Q: What are the two proteins, and how does the starting design sit?

A: The target is structural protein P5 from Capnocytophaga, possibly a single domain of it. None of these binders has been made or tested; structures and binding effects alike are predictions.

Target: MDFRNTPYTRGIRNNNPGNLEKRDTPWQGKVPHSQNTDSRFEQFDSIENGLRALMINIHTKVTRDKLDTLAKIISVWAPPSENNTQGYIARVSKALGISPTASLTADSFTKDFYITIARAIAQIECYPDHTRIPESSYQAAYDMIPLTKKALKKK

Starting design: MRYDSKKLPPEGRREFKRANDRKIYLLLQIIEAEDGDAGLSEEERERRLAELLRELRAVRREFRRLDRKYLGDQ

This is the structural model for those sequences.
């Protein structure tokens, strides 16, 4: 799905529901900066590619950058005012069944984890238009994640 | 490599932080009202949500003003 040229919230219009800042990262489906007129944020050619970039960005925060708890991750998108941010952390913790301070690793990156955390961040960044993203878009983004970035746990 | 919000002057950082804190506060109030946790009647909930959405639009106008002031965005 492509939300460019819609009247929706900035993150939705950019197909960038995580509001990822402009960098030199060669994201799949990234609109070149010469064509992207947003002053701060990347633009993607589909919401699925923007969701994929968000999911991979979160994986990198945990496995490389030592932002390895839900509390740390959510605080990137909802910087602390103590009471406000704690509410979002608690909601995500409950939805995942994971303590806000439990150590996350590469093994934490199940399908449910990816989709739940991406949905929470899209709500923070894109309310109310985060609801325009169908469940199939989250699924498609997850399916495009490289196997090496997915938890290997089996039943 | 292009834009980096951390390079804003201290005043700009404070203004963006205040606007973001207000946005998150409003979102949490909206969620509480939608979930029914506030103990409101359906009519009162609808009035509360309408009020919160007006304030969220005002915060979004403030973000656009800050973008123009510090970043040159329209």
């Amino acid at each position: 799905m492509d939300f460019r040229n819609t009247p929706y919230t900035r993150g939705i219009r950019n197909n960038n529901p995580g509001n990822l800042e402009k960098r030199d990262t060669p994201w799949q489906g990234k609109v070149p900066h010469s064509q992207n007129t947003d002053s701060r944020f990347e633009q993607f050619d589909s919401i699925e590619n923007g969701l994929r970039a968000l999911m991979i960005n979160i994986h990198t925060k945990v496995t490389r950058d030592k932002l390895d708890t839900l509390a740390k991750i959510i605080s990137v998108w909802a910087p602390p005012s103590e009471n406000n941010t704690q509410g979002y952390i608690a909601r995500v913790s409950k939805a995942l069944g994971i303590s806000p301070t439990a150590s996350l690793t590469a093994d934490s990156f199940t399908k449910d984890f990816y989709i739940t955390i991406a949905r929470a961040i899209a709500q923070i960044e894109c309310y109310p238009d985060h609801t325009r993203i169908p469940e199939s878009s989250y699924q498609a983004a997850y399916d495009m994640i490289p196997l090496t970035k997915k938890a290997l746990k089996k039943k | 490599m292009r834009y980096d919000s951390k390079k804003l002057p201290p005043e700009g950082r404070r203004e963006f932080k205040r606007a973001n804190d207000r946005k998150i506060y409003l979102l949490l109030q909206i969620i509480e009202a939608e979930d029914g946790d506030a103990g409101l009647s359906e009519e009162e909930r609808e009035r509360r949500l309408a009020e919160l959405l007006r304030e969220l639009r005002a915060v979004r106008r403030e973000f656009r003003r800050l973008d123009r002031k510090y970043l040159g965005d329209q």

The design is a 74-residue minibinder with two helices. The first lays Ile24, Leu27, Leu28 and Ile31 across a target surface that includes Asn84, Tyr88 and Ile124, while its Asp35 pairs with target Arg91. Both helices surround target Tyr127, and the end of the second reaches target Arg10, Ser39 and Arg40. Each round alters the best design so far, called the parent.

Q: Does D21S+I31H sacrifice binding strength?

A: No, predicted strength improves, and this becomes the parent. Both substitutions are in the first helix. Ser21 keeps the backbone hydrogen bond that Asp21 makes to target Asn84. His31 still touches target Tyr88 and Arg91 but trades Gln123 for Tyr127. A polar ring may suit these aromatic neighbors, though neither substitution can be credited alone.

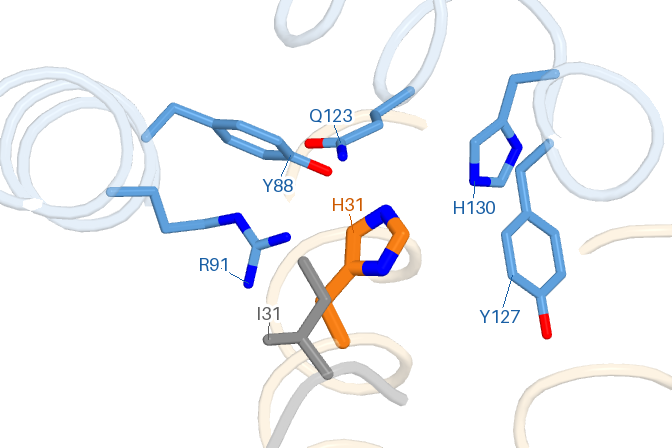
I31H near target Tyr88, Arg91 and Tyr127, with the old side chain gray, the new one orange and target residues blue. Only one of the repeated predictions is pictured each time, with dashes for its possible hydrogen bonds; the discussion ignores those that don't recur across predictions.

Q: Does R22Y+D67L+D73R raise, lower or preserve binding?

A: It lowers predicted binding sharply, so the parent stays. The variant has no reliable placement on the target. In the parent, Arg22 makes no lasting contact, Asp67 pairs with target Arg10, and Asp73 rests against target Ser39. Removing acids and adding a positive charge near target arginines is a plausible cause.

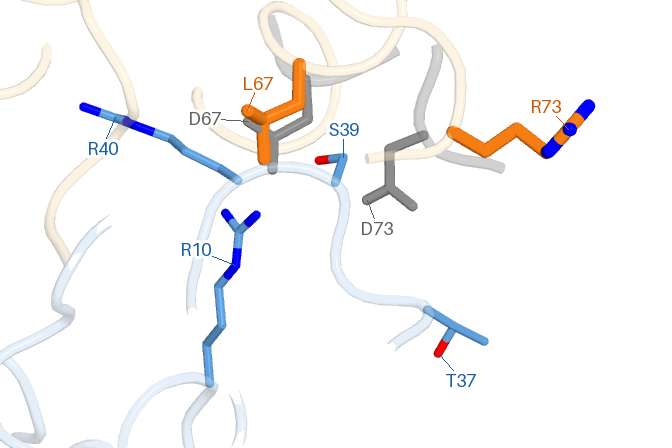
D67L and D73R, laid onto the parent's pose, near target Arg10, Ser39 and Arg40.

Q: Is binding impaired by F63D?

A: Not at all; predicted binding is greatly enhanced, and Asp63 is carried forward. Phe63, in the second helix, only grazes target Arg40, and the aspartate has no steady partner here. Elsewhere, binder Asn20 and His31 gain hydrogen bonds to the backbone of target Trp77 and Gln123, while binder Lys23 loses a salt bridge to Glu125. An acid may suit the nearby arginines, but direct contacts don't explain the gain.

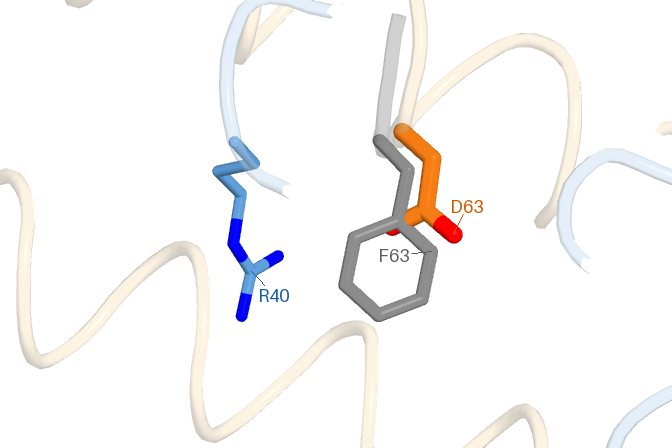
F63D beside target Arg40.

Q: Is the D35E variant tighter or looser than the parent?

A: Neither; predicted affinity is about the same, and Asp35 stays. Either acid at this first-helix position forms a salt bridge with target Arg91, whose long, flexible side chain can probably accommodate both lengths.

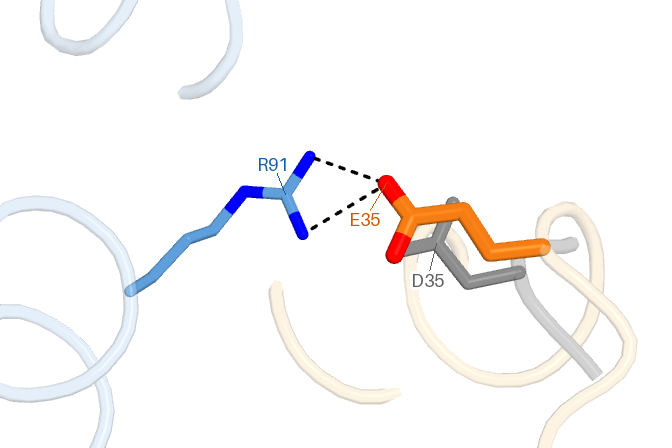
D35E beside target Arg91.

Q: What does K23R+L27V+E32D do to affinity?

A: It raises predicted affinity, giving a new parent. All three lie in the first helix. Lys23 has no steady partner, whereas Arg23 forms a salt bridge with target Glu125 and a hydrogen bond to the backbone of Ile124. Val27 keeps leucine's contact with target Tyr127 and adds Ile124. Asp32 pairs with target Arg91, which Glu32 only brushes. Binder Lys17 also gains a hydrogen bond to target Ser81. Better charge pairing and a closer fit may both contribute.

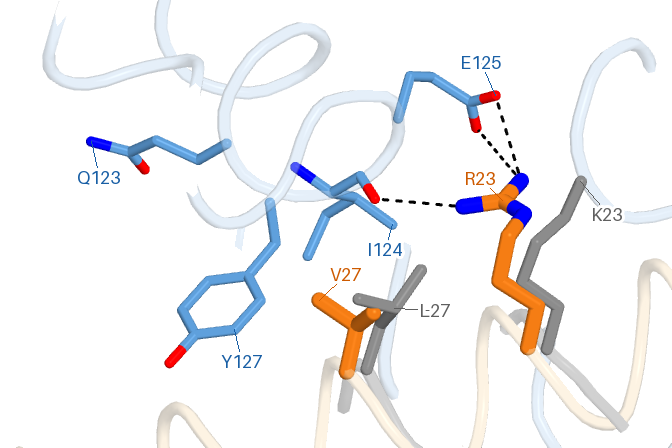
L27V and K23R near target Ile124, Glu125 and Tyr127.

Q: Does R23W+L28D cost binding strength?

A: Yes, a great deal in the prediction, and the parent is kept. Trp23 retains the bond to the backbone of target Ile124 but cannot replace arginine's salt bridge with Glu125. Leu28 lies against target Asn84, Gly87, Tyr88 and Arg91; Asp28 pairs with Arg91 but leaves Asn84 and Tyr88. The new salt bridge apparently cannot repay the lost packing and charge pairing.

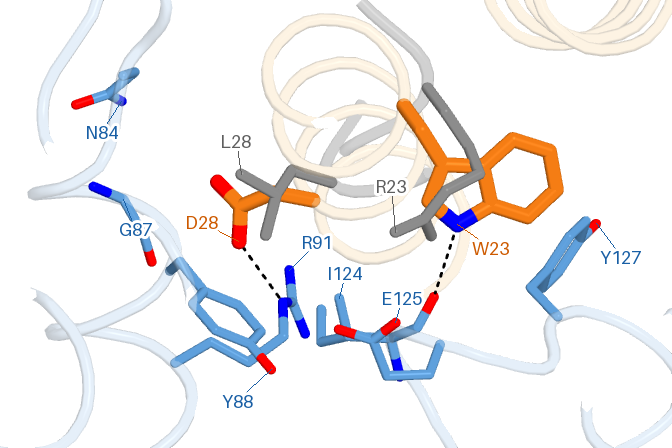
L28D and R23W near target Tyr88, Arg91, Ile124 and Glu125.

Q: Does L56Q raise, lower or preserve binding?

A: It lowers predicted binding, so Leu56 stays. Both side chains reach target Tyr127 from the second helix, but a polar amide is probably a poorer cover for the ring than a hydrocarbon. Binder Ile24 also loses touch with target Ile124.

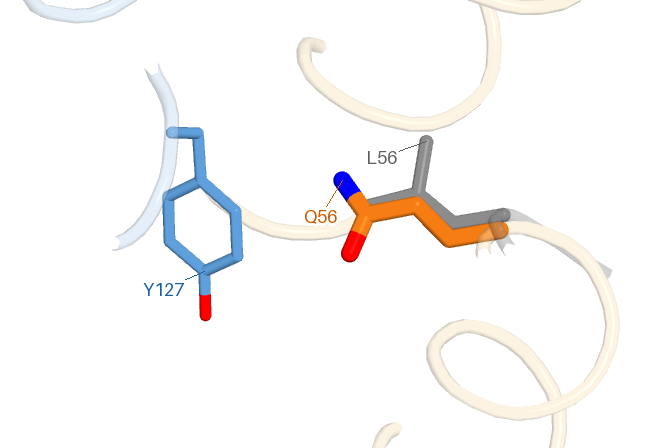
L56Q beside target Tyr127.

Q: Is binding impaired by D4Q?

A: No, it is predicted to be preserved, and the parent is unchanged. Position 4 lies in the binder's opening loop, where neither residue holds on to the target, so its charge seems to matter little.

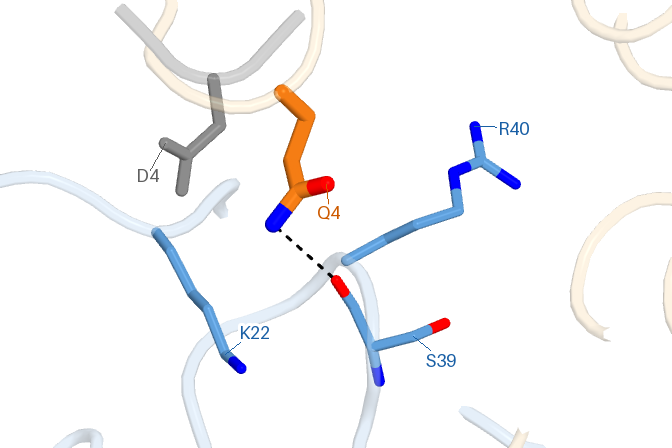
D4Q with target Lys22, Ser39 and Arg40.

Q: Is the I24F+D63Q+Q74S variant tighter or looser than the parent?

A: Far looser, by prediction, and it is dropped. Ile24 fits among target Ala78, Asn84, Tyr88 and Ile124; Phe24 loses Asn84 and Tyr88. In the current parent, Asp63 forms salt bridges with target Arg10 and Arg40, which Gln63 gives up. Terminal position 74 has no steady contact either way. Binder Lys17, Asn20 and Ser21 also lose contacts, suggesting that the bulky ring unsettles the first helix, though its effect isn't isolated.

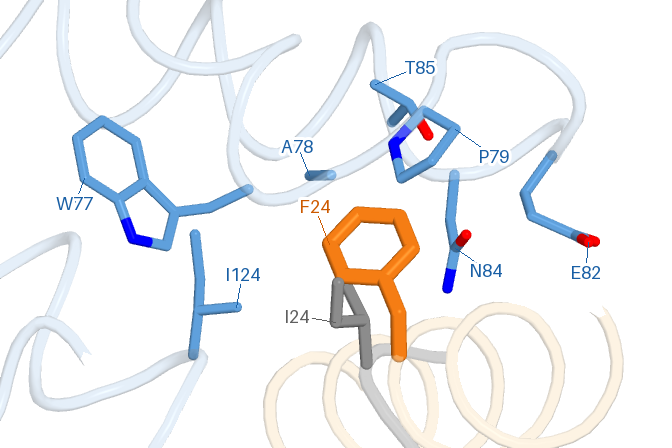
I24F near target Ala78, Asn84 and Ile124.

Q: What does S21N do to affinity?

A: It leaves predicted affinity about where it is, and Ser21 stays. Asn21 keeps the hydrogen bond to target Asn84, which uses the binder's backbone and so needs no particular side chain. Serine's contact with target Glu82 and the bond from binder Lys17 to Ser81 disappear at little apparent cost.

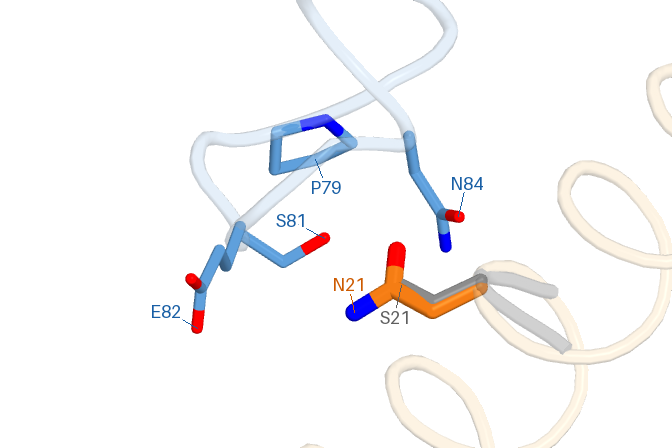
S21N near target Ser81, Glu82 and Asn84.

Q: Does R23W+V27A+D63S sacrifice binding strength?

A: Yes, predicted strength falls, and the parent stands. Trp23 touches target Thr9 but again lacks the Glu125 salt bridge. Ala27 still meets target Ile124 yet no longer reaches Tyr127, and Ser63 gives up both target arginines. Binder Arg60 also loses its bond to the Tyr127 backbone. Any of these losses could contribute.

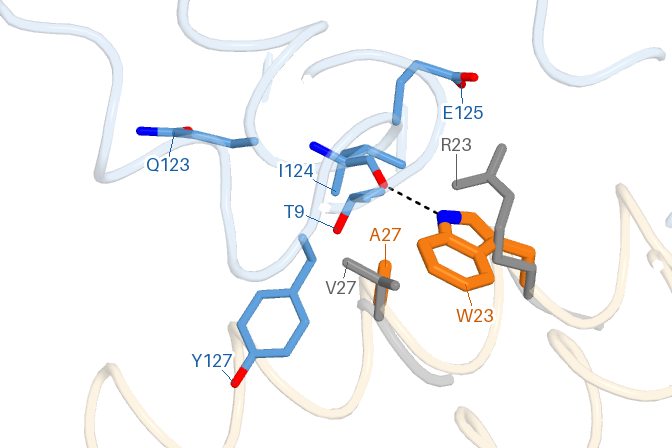
R23W and V27A near target Thr9, Ile124, Glu125 and Tyr127.

Q: Does D63W raise, lower or preserve binding?

A: It roughly preserves predicted binding, and Asp63 is retained. Tryptophan gives up the salt bridges and only skims target Arg10, Arg40 and Phe41. Meanwhile binder Met1 and Tyr3 gain hydrogen bonds to target His33, Lys22 and Arg23, which may compensate. The salt bridges at position 63 therefore look dispensable, and charge alone may not explain the earlier gain from F63D.

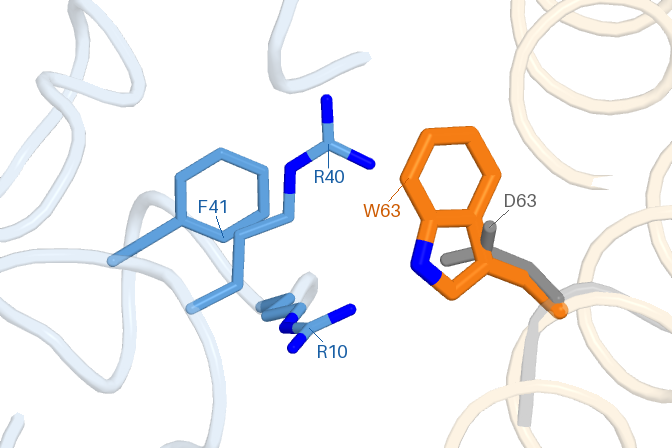
D63W near target Arg10, Arg40 and Phe41.

Q: Is binding impaired by I24V+D73S?

A: No, predicted binding holds about level, and the parent stays. Val24 loses target Ala78 but keeps Asn84, Tyr88 and Ile124, plausibly because it shares isoleucine's branched, nonpolar shape. In the binder's tail, Ser73 forms a hydrogen bond to target Ser39, which Asp73 hardly reaches. A small loss and a small gain could be cancelling.

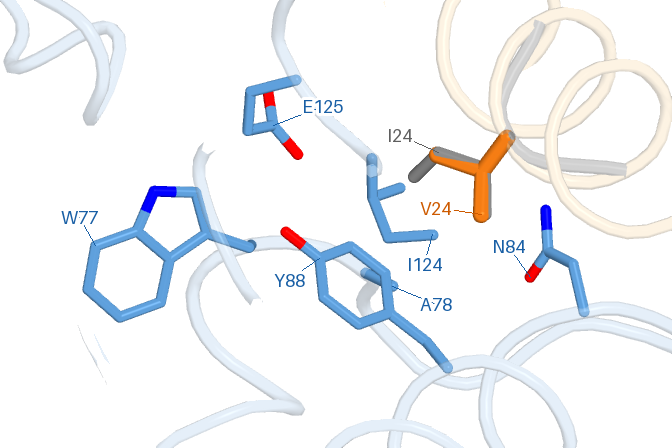
I24V near target Ala78, Asn84, Tyr88 and Ile124.

Q: Is the N20S+R60N+D63P variant tighter or looser than the parent?

A: Much looser in the prediction, so it is set aside. The shorter Ser20 and Asn60 lose the parent's hydrogen bonds to the backbone of target Trp77 and Tyr127, respectively. Pro63 gives up the salt bridges and may distort the second helix, since proline lacks a backbone hydrogen to donate. The whole binder shifts, and its Arg23 loses the salt bridge with target Glu125.

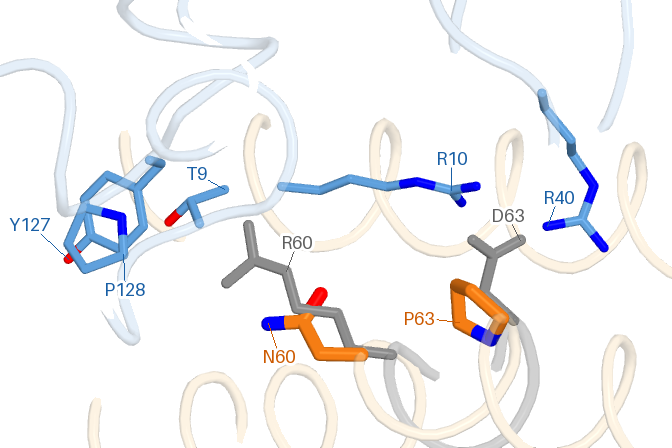
D63P and R60N near target Arg10, Arg40 and Tyr127.

Q: What does R2D+R23Y+I24L do to affinity?

A: It reduces predicted affinity, and none of these is kept. Asp2, in the opening loop, makes only glancing contact where Arg2 has no steady partner. Tyr23 bonds to the backbone of target Ile124 and Glu125 but offers no charge for a salt bridge. Leu24 keeps target Asn84 and Tyr88 while losing Ala78 and Ile124, so the position of the side chain's branch may matter.

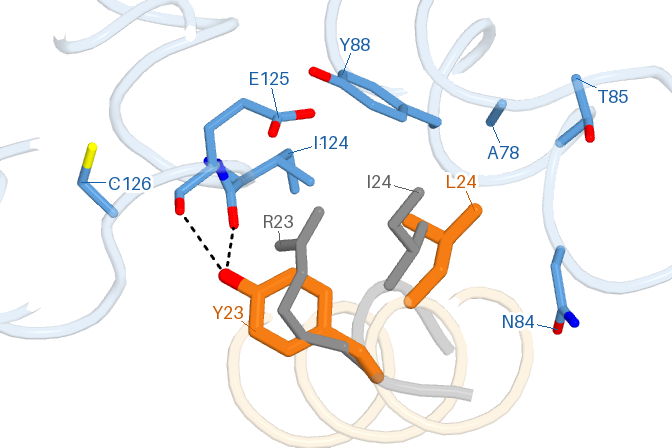
I24L and R23Y near target Ala78, Tyr88, Ile124 and Glu125.

Q: Does L53M sacrifice binding strength?

A: No, predicted strength is essentially preserved, and Leu53 stays. Methionine leans on target Tyr127 from the second helix as leucine does, so another nonpolar side chain of similar size seems to suffice.

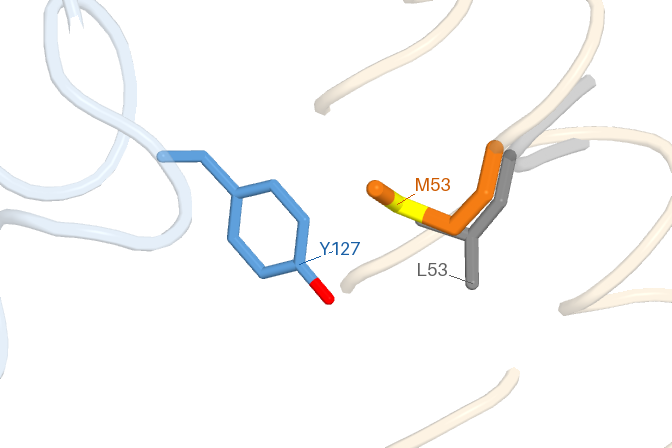
L53M beside target Tyr127.

Q: Does I24Q+V27Q raise, lower or preserve binding?

A: It lowers predicted binding greatly, and the parent remains. Gln24 loses target Ala78 but forms hydrogen bonds to Asn83, Glu125 and the Asn84 backbone. Gln27 adds bonds to the backbone of target Ile124, Cys126 and Tyr127. However, binder Lys17, Asn20 and Ser21 lose contacts. Amides must shed water to enter this patch, and the new bonds probably fail to repay that cost and the lost hydrophobic fit.

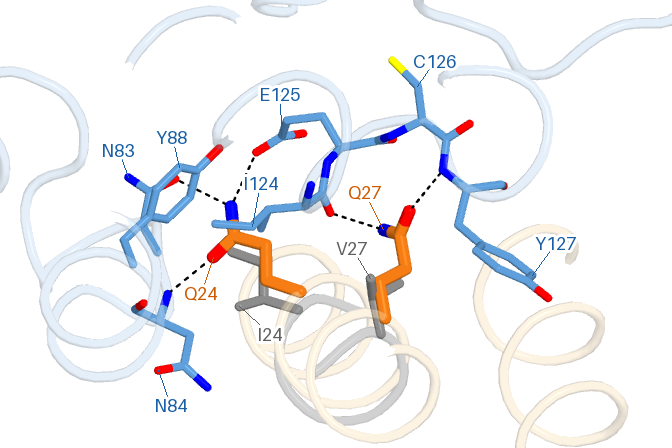
I24Q and V27Q near target Asn83, Tyr88, Ile124, Glu125 and Tyr127.

Q: Is binding impaired by L28D on its own?

A: Yes, severely in the prediction, so Leu28 stays. The leucine covers target Asn84, Gly87, Tyr88 and Arg91, whereas the aspartate variant has no dependable binding arrangement. Burying a charge against Gly87 and Tyr88 is likely costly, and this substitution could by itself account for the decline with R23W+L28D.

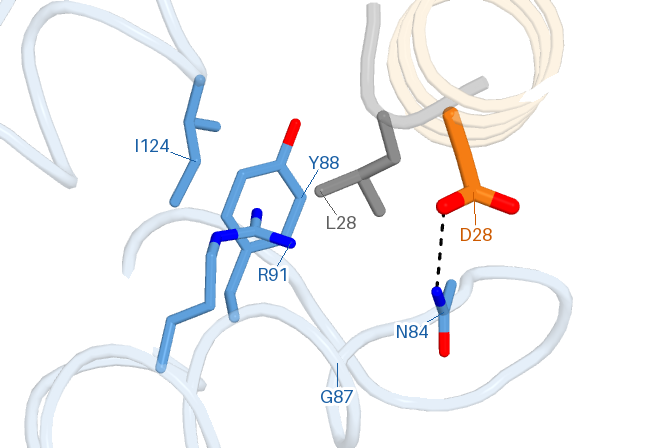
L28D near target Asn84, Gly87, Tyr88 and Arg91.

Q: Which design is best overall?

A: The parent from round five, carrying D21S+K23R+L27V+I31H+E32D+F63D. It is predicted to bind far better than the start, with a confidently modelled interface.

Final design: MRYDSKKLPPEGRREFKRANSRRIYLVLQIHDAEDGDAGLSEEERERRLAELLRELRAVRREDRRLDRKYLGDQ

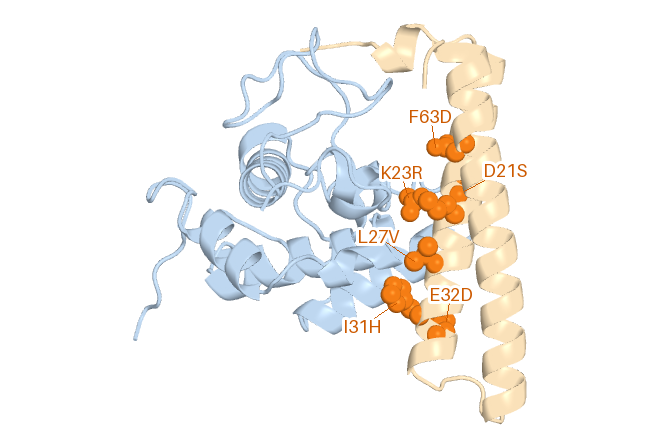
The final complex, with the target pale blue, the binder pale orange and side chains that differ from the start as orange spheres.

Q: What does this target want from a binder?

A: The predictions favor a nonpolar center: isoleucine or valine at binder position 24, valine at 27 and leucine at 28, covering the surface around target Tyr88 and Ile124. Target Tyr127 is best flanked by leucine at 56 and leucine or methionine at 53, with binder Ile30, His31 and Glu34 alongside.

Around that center they favor complementary charges: arginine at 23 for target Glu125, acids at 32 and 35 for Arg91, and aspartates at 63 and 67 for Arg10 and Arg40, although tryptophan does about as well at 63. Binder Asn20 and Arg60 add hydrogen bonds to the target's backbone. Several of these preferences rest on grouped substitutions and are less certain.

The predictions argue most clearly against aspartate at 28 and glutamine at 56. Combinations that put a ring at 23 or 24, glutamines at 24 and 27, or proline at 63 also fare poorly, as does the one removing the acids at 67 and 73. Extra hydrogen bonds and salt bridges are not expected to make up for a disrupted nonpolar center.